Student: The target is Carboxymuconolactone decarboxylase-like domain-containing protein.

Target sequence: MDSNRYLRGWEKLKEIDGEQGEKVIAALSGIAPDFADYLIEFPFGDIYSRPGLDLKARELAVVAALTALGNAAPQLKVHLHGALNVGCSRQEIVEVLMQMAVYAGFPAALNGLFAAREVFEARDAVA

Starting minibinder: SMTKEEKLKELAEKRDKEDFRAIKRYKALHVEAIKNKDAKMTPDEVIEEFKEKVKEINEYFDKIEEEIKNQ

Co-folded model of the target and the binder:
Amino acid sequence: MDSNRYLRGWEKLKEIDGEQGEKVIAALSGIAPDFADYLIEFPFGDIYSRPGLDLKARELAVVAALTALGNAAPQLKVHLHGALNVGCSRQEIVEVLMQMAVYAGFPAALNGLFAAREVFEARDAVA
Amino acid sequence: SMTKEEKLKELAEKRDKEDFRAIKRYKALHVEAIKNKDAKMTPDEVIEEFKEKVKEINEYFDKIEEEIKNQ
């Protein structure tokens, strides 16, 4: 058993999601602390820590997936921040969101683009 | 008397117990630190202490494992 899944997961969560990810864990810890452990250990400790795909590519894939789902706007915004944190450019993010019009339709793509606009504006306001 | 193989198995079981105990304790401390601004330790302090405990466990059991393997 890898006893360090939690430690590795926490480091990865801070690297990708940063402050937004810490807020999600704090909120979960009050309601479902075991689920907060699972969120740290499996997505971040196990999956995101695998060497076969870099974090930029992983976060662009997450943005695409959450945009296509169409009902995960809070988590999409967390991962829009995450994509920027790991070095994705705003143009790369916009290209992925525009691409979702092809596969998920214009309503999903527009919702994604407006979520990205909100994230970009929020990051510009603290700069 | 125990064979080398039996000694290594027993040592691995003891290591697993110590690992589990540490993980359980420090996850609980970390959750408390995240939830409660007035907690005794901050989340970062808990993580650093957890890392130190993992290192301590590994050093202790790695040394004994080498001693058994060199018998």

Tutor: Every structure and every effect on binding here is a computer prediction, not a measurement.

Student: The first variant is Y26H, in the binder's first helix, where the tyrosine makes no steady contact with the target. Is the edit predicted to strengthen or weaken the complex?

Tutor: To strengthen it greatly, so this becomes the baseline. The pose shifts, and H26 packs against target W10 and hydrogen-bonds to it. Binder I23 gains target M1 and Y6, while binder K27 and H30 lose target E41 and Y6, respectively. Bringing a ring against W10 probably helps, though the new pose may contribute too.

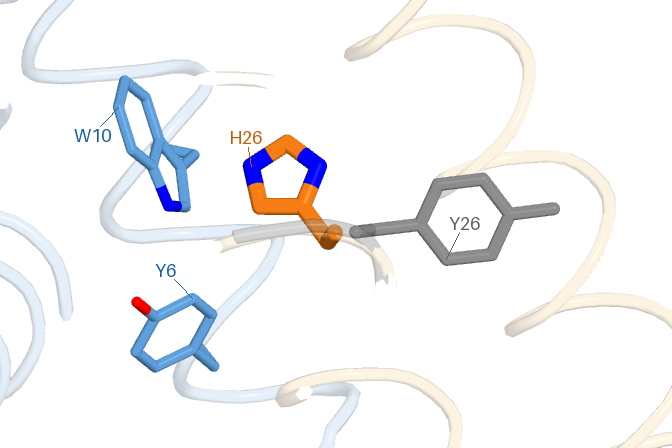
Y26H near target Y6 and W10, with the old binder laid onto the new pose, the old side chain gray, the new one orange and target residues blue. Here and below, any dashes link polar atoms that lie close in one sampled model; the text counts only contacts that most of the models share.

Student: N58, in the binder's second helix, hydrogen-bonds to target N4. Would the N58S variant be expected to bind less well than the baseline?

Tutor: Yes, far less well. S58 has no stable contact, and binder H26 loses its hold on target W10. Serine is probably too short to reach N4.

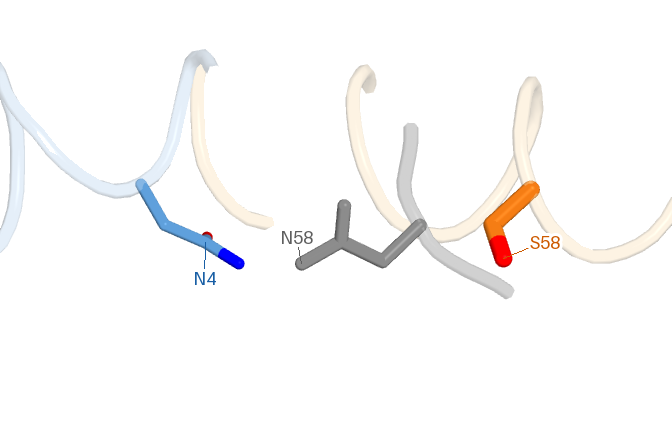
N58S beside target N4.

Student: H26T replaces the histidine that packs and hydrogen-bonds with target W10. Is this variant predicted to be worse at binding?

Tutor: Yes, much worse. It cannot be placed reliably on the target, so its contacts are unknown. A short, branched threonine may be unable to stand in for a ring.

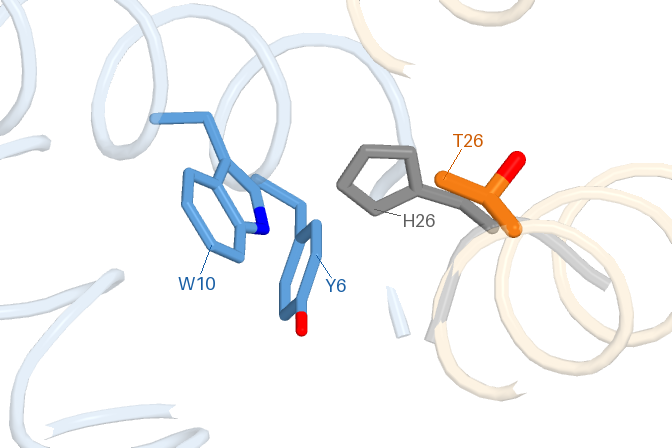
H26T laid onto the earlier design's pose, with target Y6 and W10.

Student: Can you tell me whether N58D, changing the amide that bonds to target N4, improves or worsens predicted binding?

Tutor: It worsens it sharply, and no dependable pose emerges. Aspartate is about the size of asparagine, so its charge or its lack of a side-chain hydrogen-bond donor may be responsible.

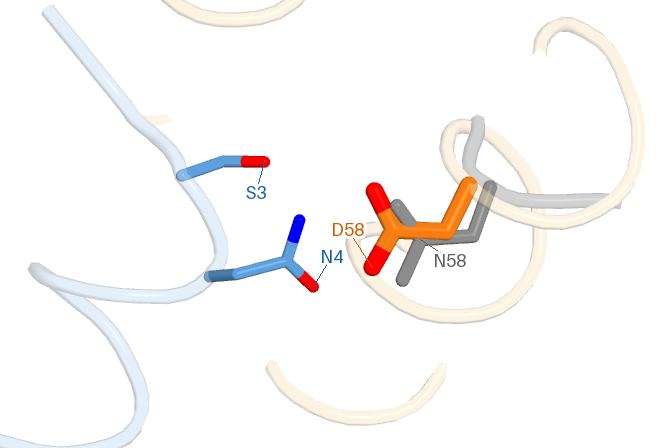
N58D laid onto the earlier design's pose, with target S3 and N4.

Student: Binder I47, in the second helix, only grazes target W10 and E22. Does I47F strengthen or weaken the modelled complex?

Tutor: It strengthens it, and F47 joins H26 in the baseline. The ring lies against target L7, W10, E11 and K14, probably covering nonpolar surface that isoleucine cannot reach. Binder D19 and H30 gain hydrogen bonds to the backbone of target S3 and E22, respectively, though H26 loses its hydrogen bond to W10.

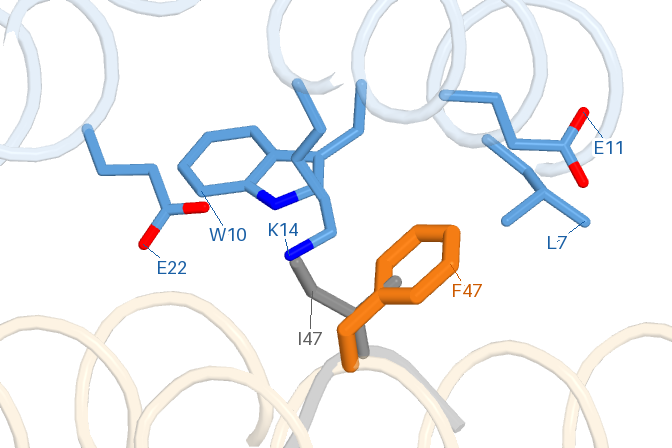
I47F among target L7, W10, E11, K14 and E22.

Student: K35R changes a first-helix lysine that brushes target A26 and S29. Would you expect this variant to bind less well?

Tutor: No, about as well, so the baseline keeps K35. R35 hydrogen-bonds to target S29, while binder H30 loses its packing with A26. These small changes may offset each other.

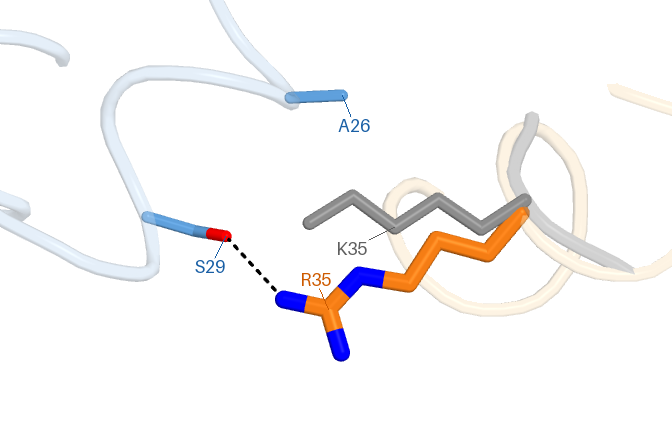
K35R beside target A26 and S29.

Student: Binder H30, in the first helix, rests against target W10, E22 and A26 and hydrogen-bonds to the E22 backbone. Is the H30L variant predicted to be a worse binder?

Tutor: Yes, far worse. L30 keeps only the W10 contact. Leucine's side chain cannot form hydrogen bonds, which suggests that this site needs a polar group as well as bulk.

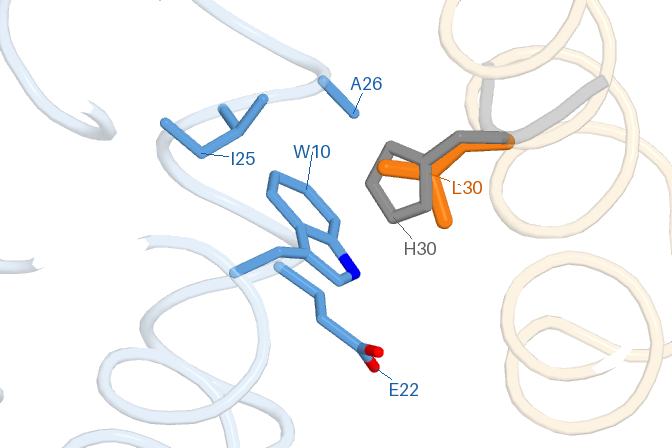
H30L with target W10, E22, I25 and A26.

Student: Suppose that same H30L comes with F47I, replacing the ring against target L7, W10, E11 and K14. Does the pair improve or worsen computed binding?

Tutor: It worsens it greatly. L30 and I47 each pack only against target W10. H30L is already very costly alone, so this variant cannot tell us how much F47I adds.

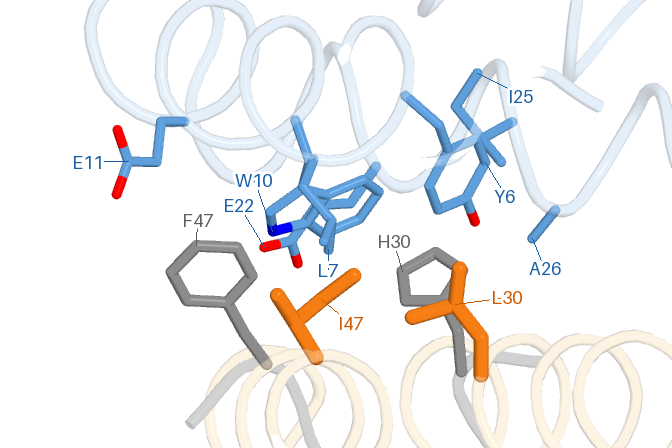
F47I and H30L with target Y6, L7, W10, E11, E22, I25 and A26.

Student: Binder I23, in the first helix, sits against target M1, S3 and Y6. Does I23L make the predicted complex stronger or weaker?

Tutor: Much weaker. L23 retains M1 and Y6 but not S3. Target S3 also loses its packing with binder V54 and its backbone hydrogen bond with binder D19. Leucine matches isoleucine in size, so the fit probably depends on where the side chain branches.

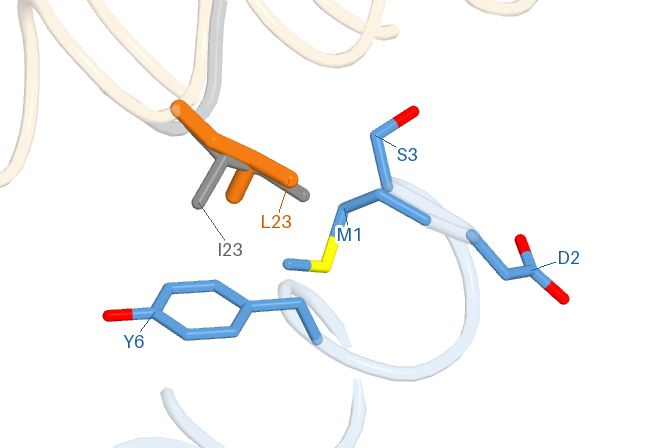
I23L with target M1, D2, S3 and Y6.

Student: I23F changes that same isoleucine, and comes with K51R at a second-helix lysine touching target L7. Would this variant be predicted to bind less well?

Tutor: Yes, by a wide margin. F23 touches target M1 and Y6 but misses S3, while R51 keeps L7 and adds a salt bridge to target E11. Binder H26 and H30 lose target W10 and E22, respectively. The bulky ring may disturb the helix's seating, but neither edit is isolated.

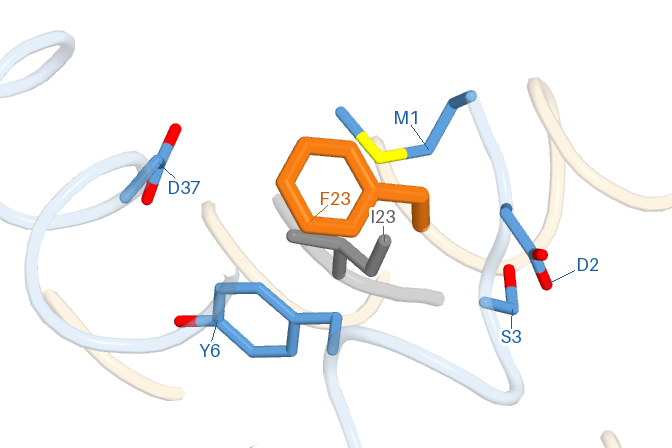
I23F with target M1, D2, S3, Y6 and D37.

Student: Binder D19, in the first helix, packs against target S3 and hydrogen-bonds to its side chain and backbone, but lies near the like charge of target D2. Does D19L improve or worsen predicted binding?

Tutor: It worsens it severely. L19 still touches S3 but makes no hydrogen bonds, and binder V54 and N58 lose target S3 and N4, respectively. Aspartate's bonds seem to outweigh any repulsion from D2.

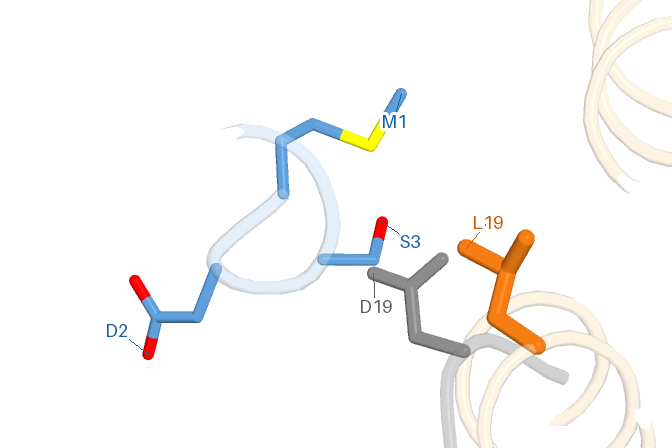
D19L near target M1, D2 and S3.

Student: With F47 in the baseline, binder N58 still bonds to target N4. Does N58D strengthen or weaken the modelled complex in this setting?

Tutor: It weakens it greatly. D58 keeps a hydrogen bond to N4, though binder D19 loses its bond to the target S3 backbone. The contacts hardly explain so large a drop; extra negative charge near binder D19 and target D2 is one possibility.

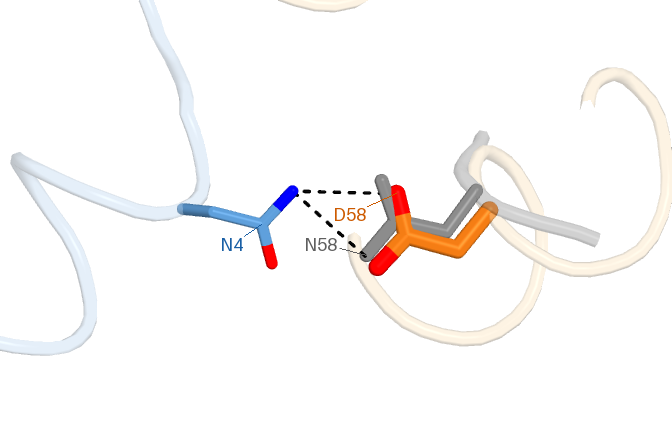
N58D beside target N4.

Student: N58Y puts a tyrosine in place of that partner for target N4. Would you expect it to bind less well than the baseline?

Tutor: Yes, far less well. Y58 packs against N4 and hydrogen-bonds to target D2 instead. These contacts apparently cannot replace a compact amide's bond to N4.

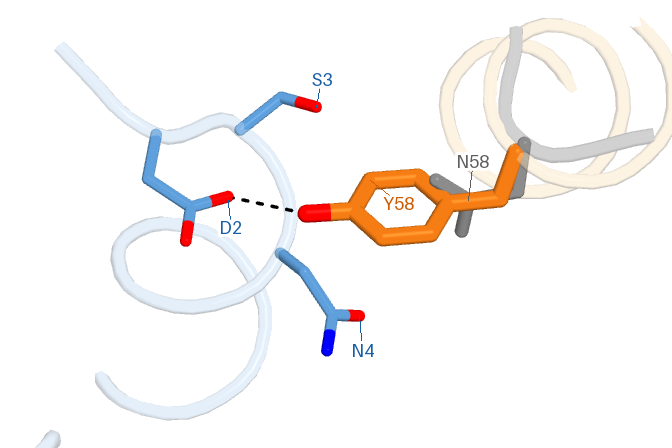
N58Y with target D2, S3 and N4.

Student: I23Q and F47K together change the isoleucine on target M1, S3 and Y6 and the ring on target L7, W10, E11 and K14. Is predicted binding worse?

Tutor: Yes, much worse, and the binder's placement is too uncertain to read contacts from. Polar side chains probably suit these packing sites poorly, although the blame cannot be divided between the edits.

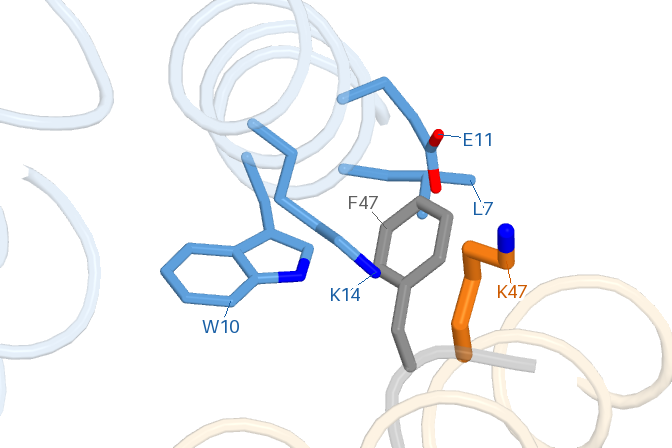
F47K with target L7, W10, E11 and K14.

Student: In the binder's first helix, H26 touches target W10 and I34 touches target A26. Can you tell me whether H26Y with I34M improves or worsens modelled binding?

Tutor: It improves it, and both edits enter the baseline. Y26 packs against target Y6 and W10, and the longer M34 reaches target E22, K23 and A26. Binder K27 regains Y6, and binder H30 bonds to the side chain of E22 instead of its backbone. Tyrosine has no steady contact in the starting design, so its value probably depends on the pose and its neighbors. Neither edit can be credited alone.

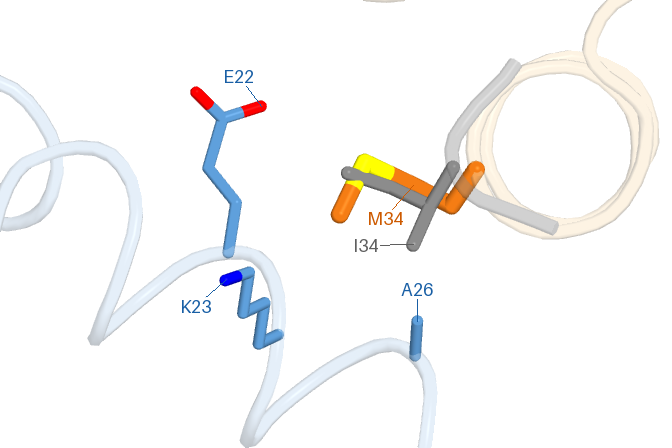
I34M with target E22, K23 and A26.

Student: Binder N58 keeps its hydrogen bond to target N4 in this baseline. Is N58M predicted to strengthen or weaken the complex?

Tutor: To weaken it. M58 only skims N4, although binder V54 now packs there. As with serine, aspartate and tyrosine, the likely shortcoming is the lack of a neutral amide to pair with N4.

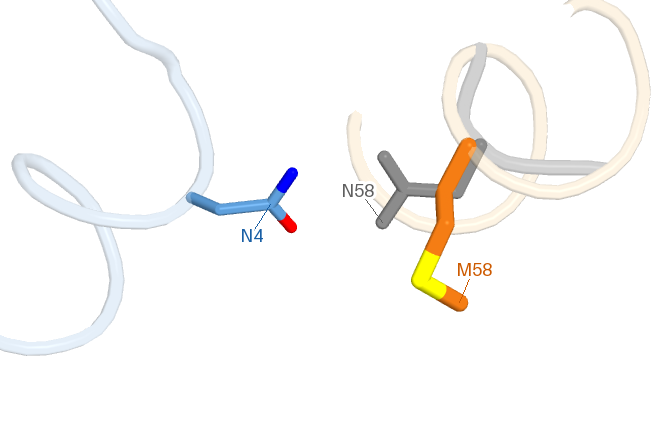
N58M beside target N4.

Student: Binder H30 touches target W10 and bonds to E22, while binder M34 lies along target E22, K23 and A26. Would H30I with M34A be expected to bind less well?

Tutor: Yes, far less well. Neither new residue holds a steady contact, and binder D44 loses its salt bridge to target K14. This end of the interface seems to loosen, with each edit's share unknown.

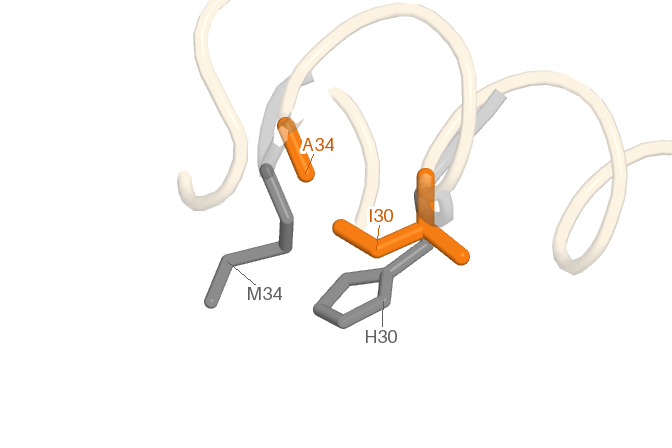
M34A and H30I, with the old binder laid onto the new pose and no target residues drawn.

Student: V31L changes a first-helix valine just grazing target S29, and F50L a second-helix ring against target Y6 and L7. Is the variant with both predicted to be worse at binding?

Tutor: Yes, much worse. L31 packs against target A26 and S29, and L50 still meets Y6 and L7, so the contacts do not explain it. Leucine might crowd position 31 or underfill position 50.

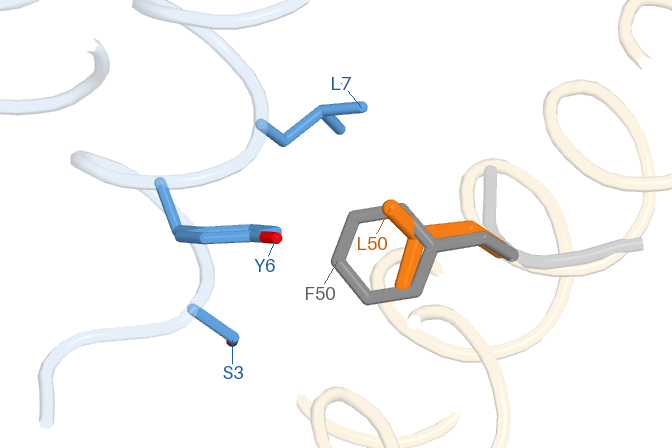
F50L with target S3, Y6 and L7.

Student: D19M replaces the aspartate that hydrogen-bonds to target S3 near target D2. Does it improve or worsen computed binding?

Tutor: It worsens it greatly. M19 makes no lasting contact, and binder I23 and V54 lose target M1 and S3, respectively. Together with D19L, this suggests that the hydrogen bonds to S3 hold the surrounding packing in place.

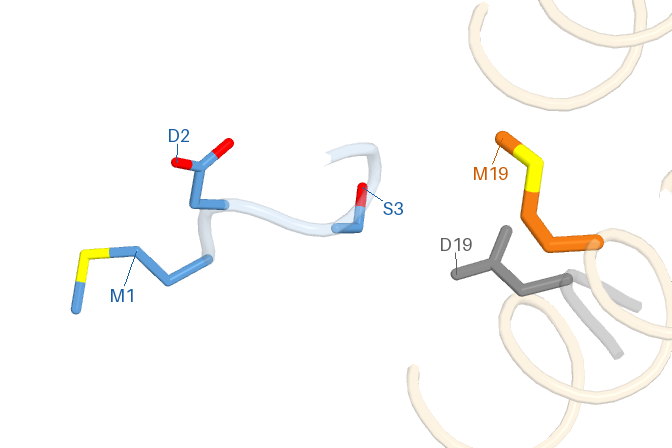
D19M near target M1, D2 and S3.

Student: Which design ranks best overall?

Tutor: The baseline reached with H26Y and I34M, which is predicted to bind far better than the start. Because position 26 returns to tyrosine, it differs from the start only by I34M and I47F.

Its sequence: SMTKEEKLKELAEKRDKEDFRAIKRYKALHVEAMKNKDAKMTPDEVFEEFKEKVKEINEYFDKIEEEIKNQ

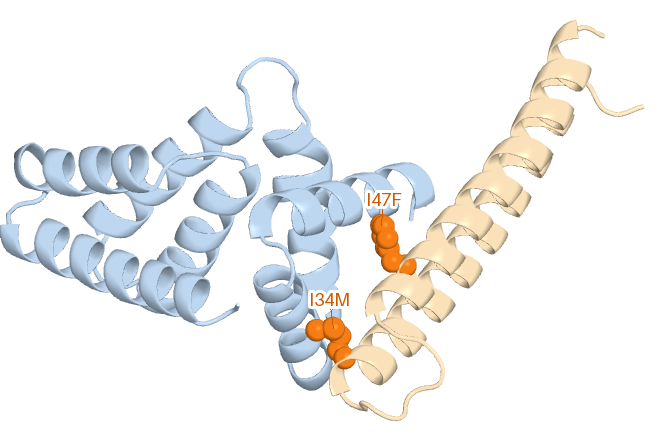
The whole final complex, with the target pale blue, the binder pale orange and the side chains that differ from the start as orange spheres.

Student: What does this target want from a binder?

Tutor: The predictions favor aromatic packing over target Y6, L7 and W10. That means phenylalanine at binder position 47, probably another at 50, and a ring at 26 that reaches W10, either histidine or tyrosine depending on its surroundings. Isoleucine fits best at 23, against target M1, S3 and Y6. Methionine at 34 appears to suit target E22, K23 and A26, though that evidence comes only from paired edits.

Around this packing, they favor specific polar partners: binder D19 for target S3, binder N58 for target N4 and binder H30 for target E22. Binder position 35 accepts lysine or arginine. They disfavor nonpolar replacements at 19 and 30, threonine at 26, making 23 and 47 polar together, and every replacement tried at 58. Even close substitutes such as I23L and N58D carry large predicted costs, and an added contact does not by itself make a better design.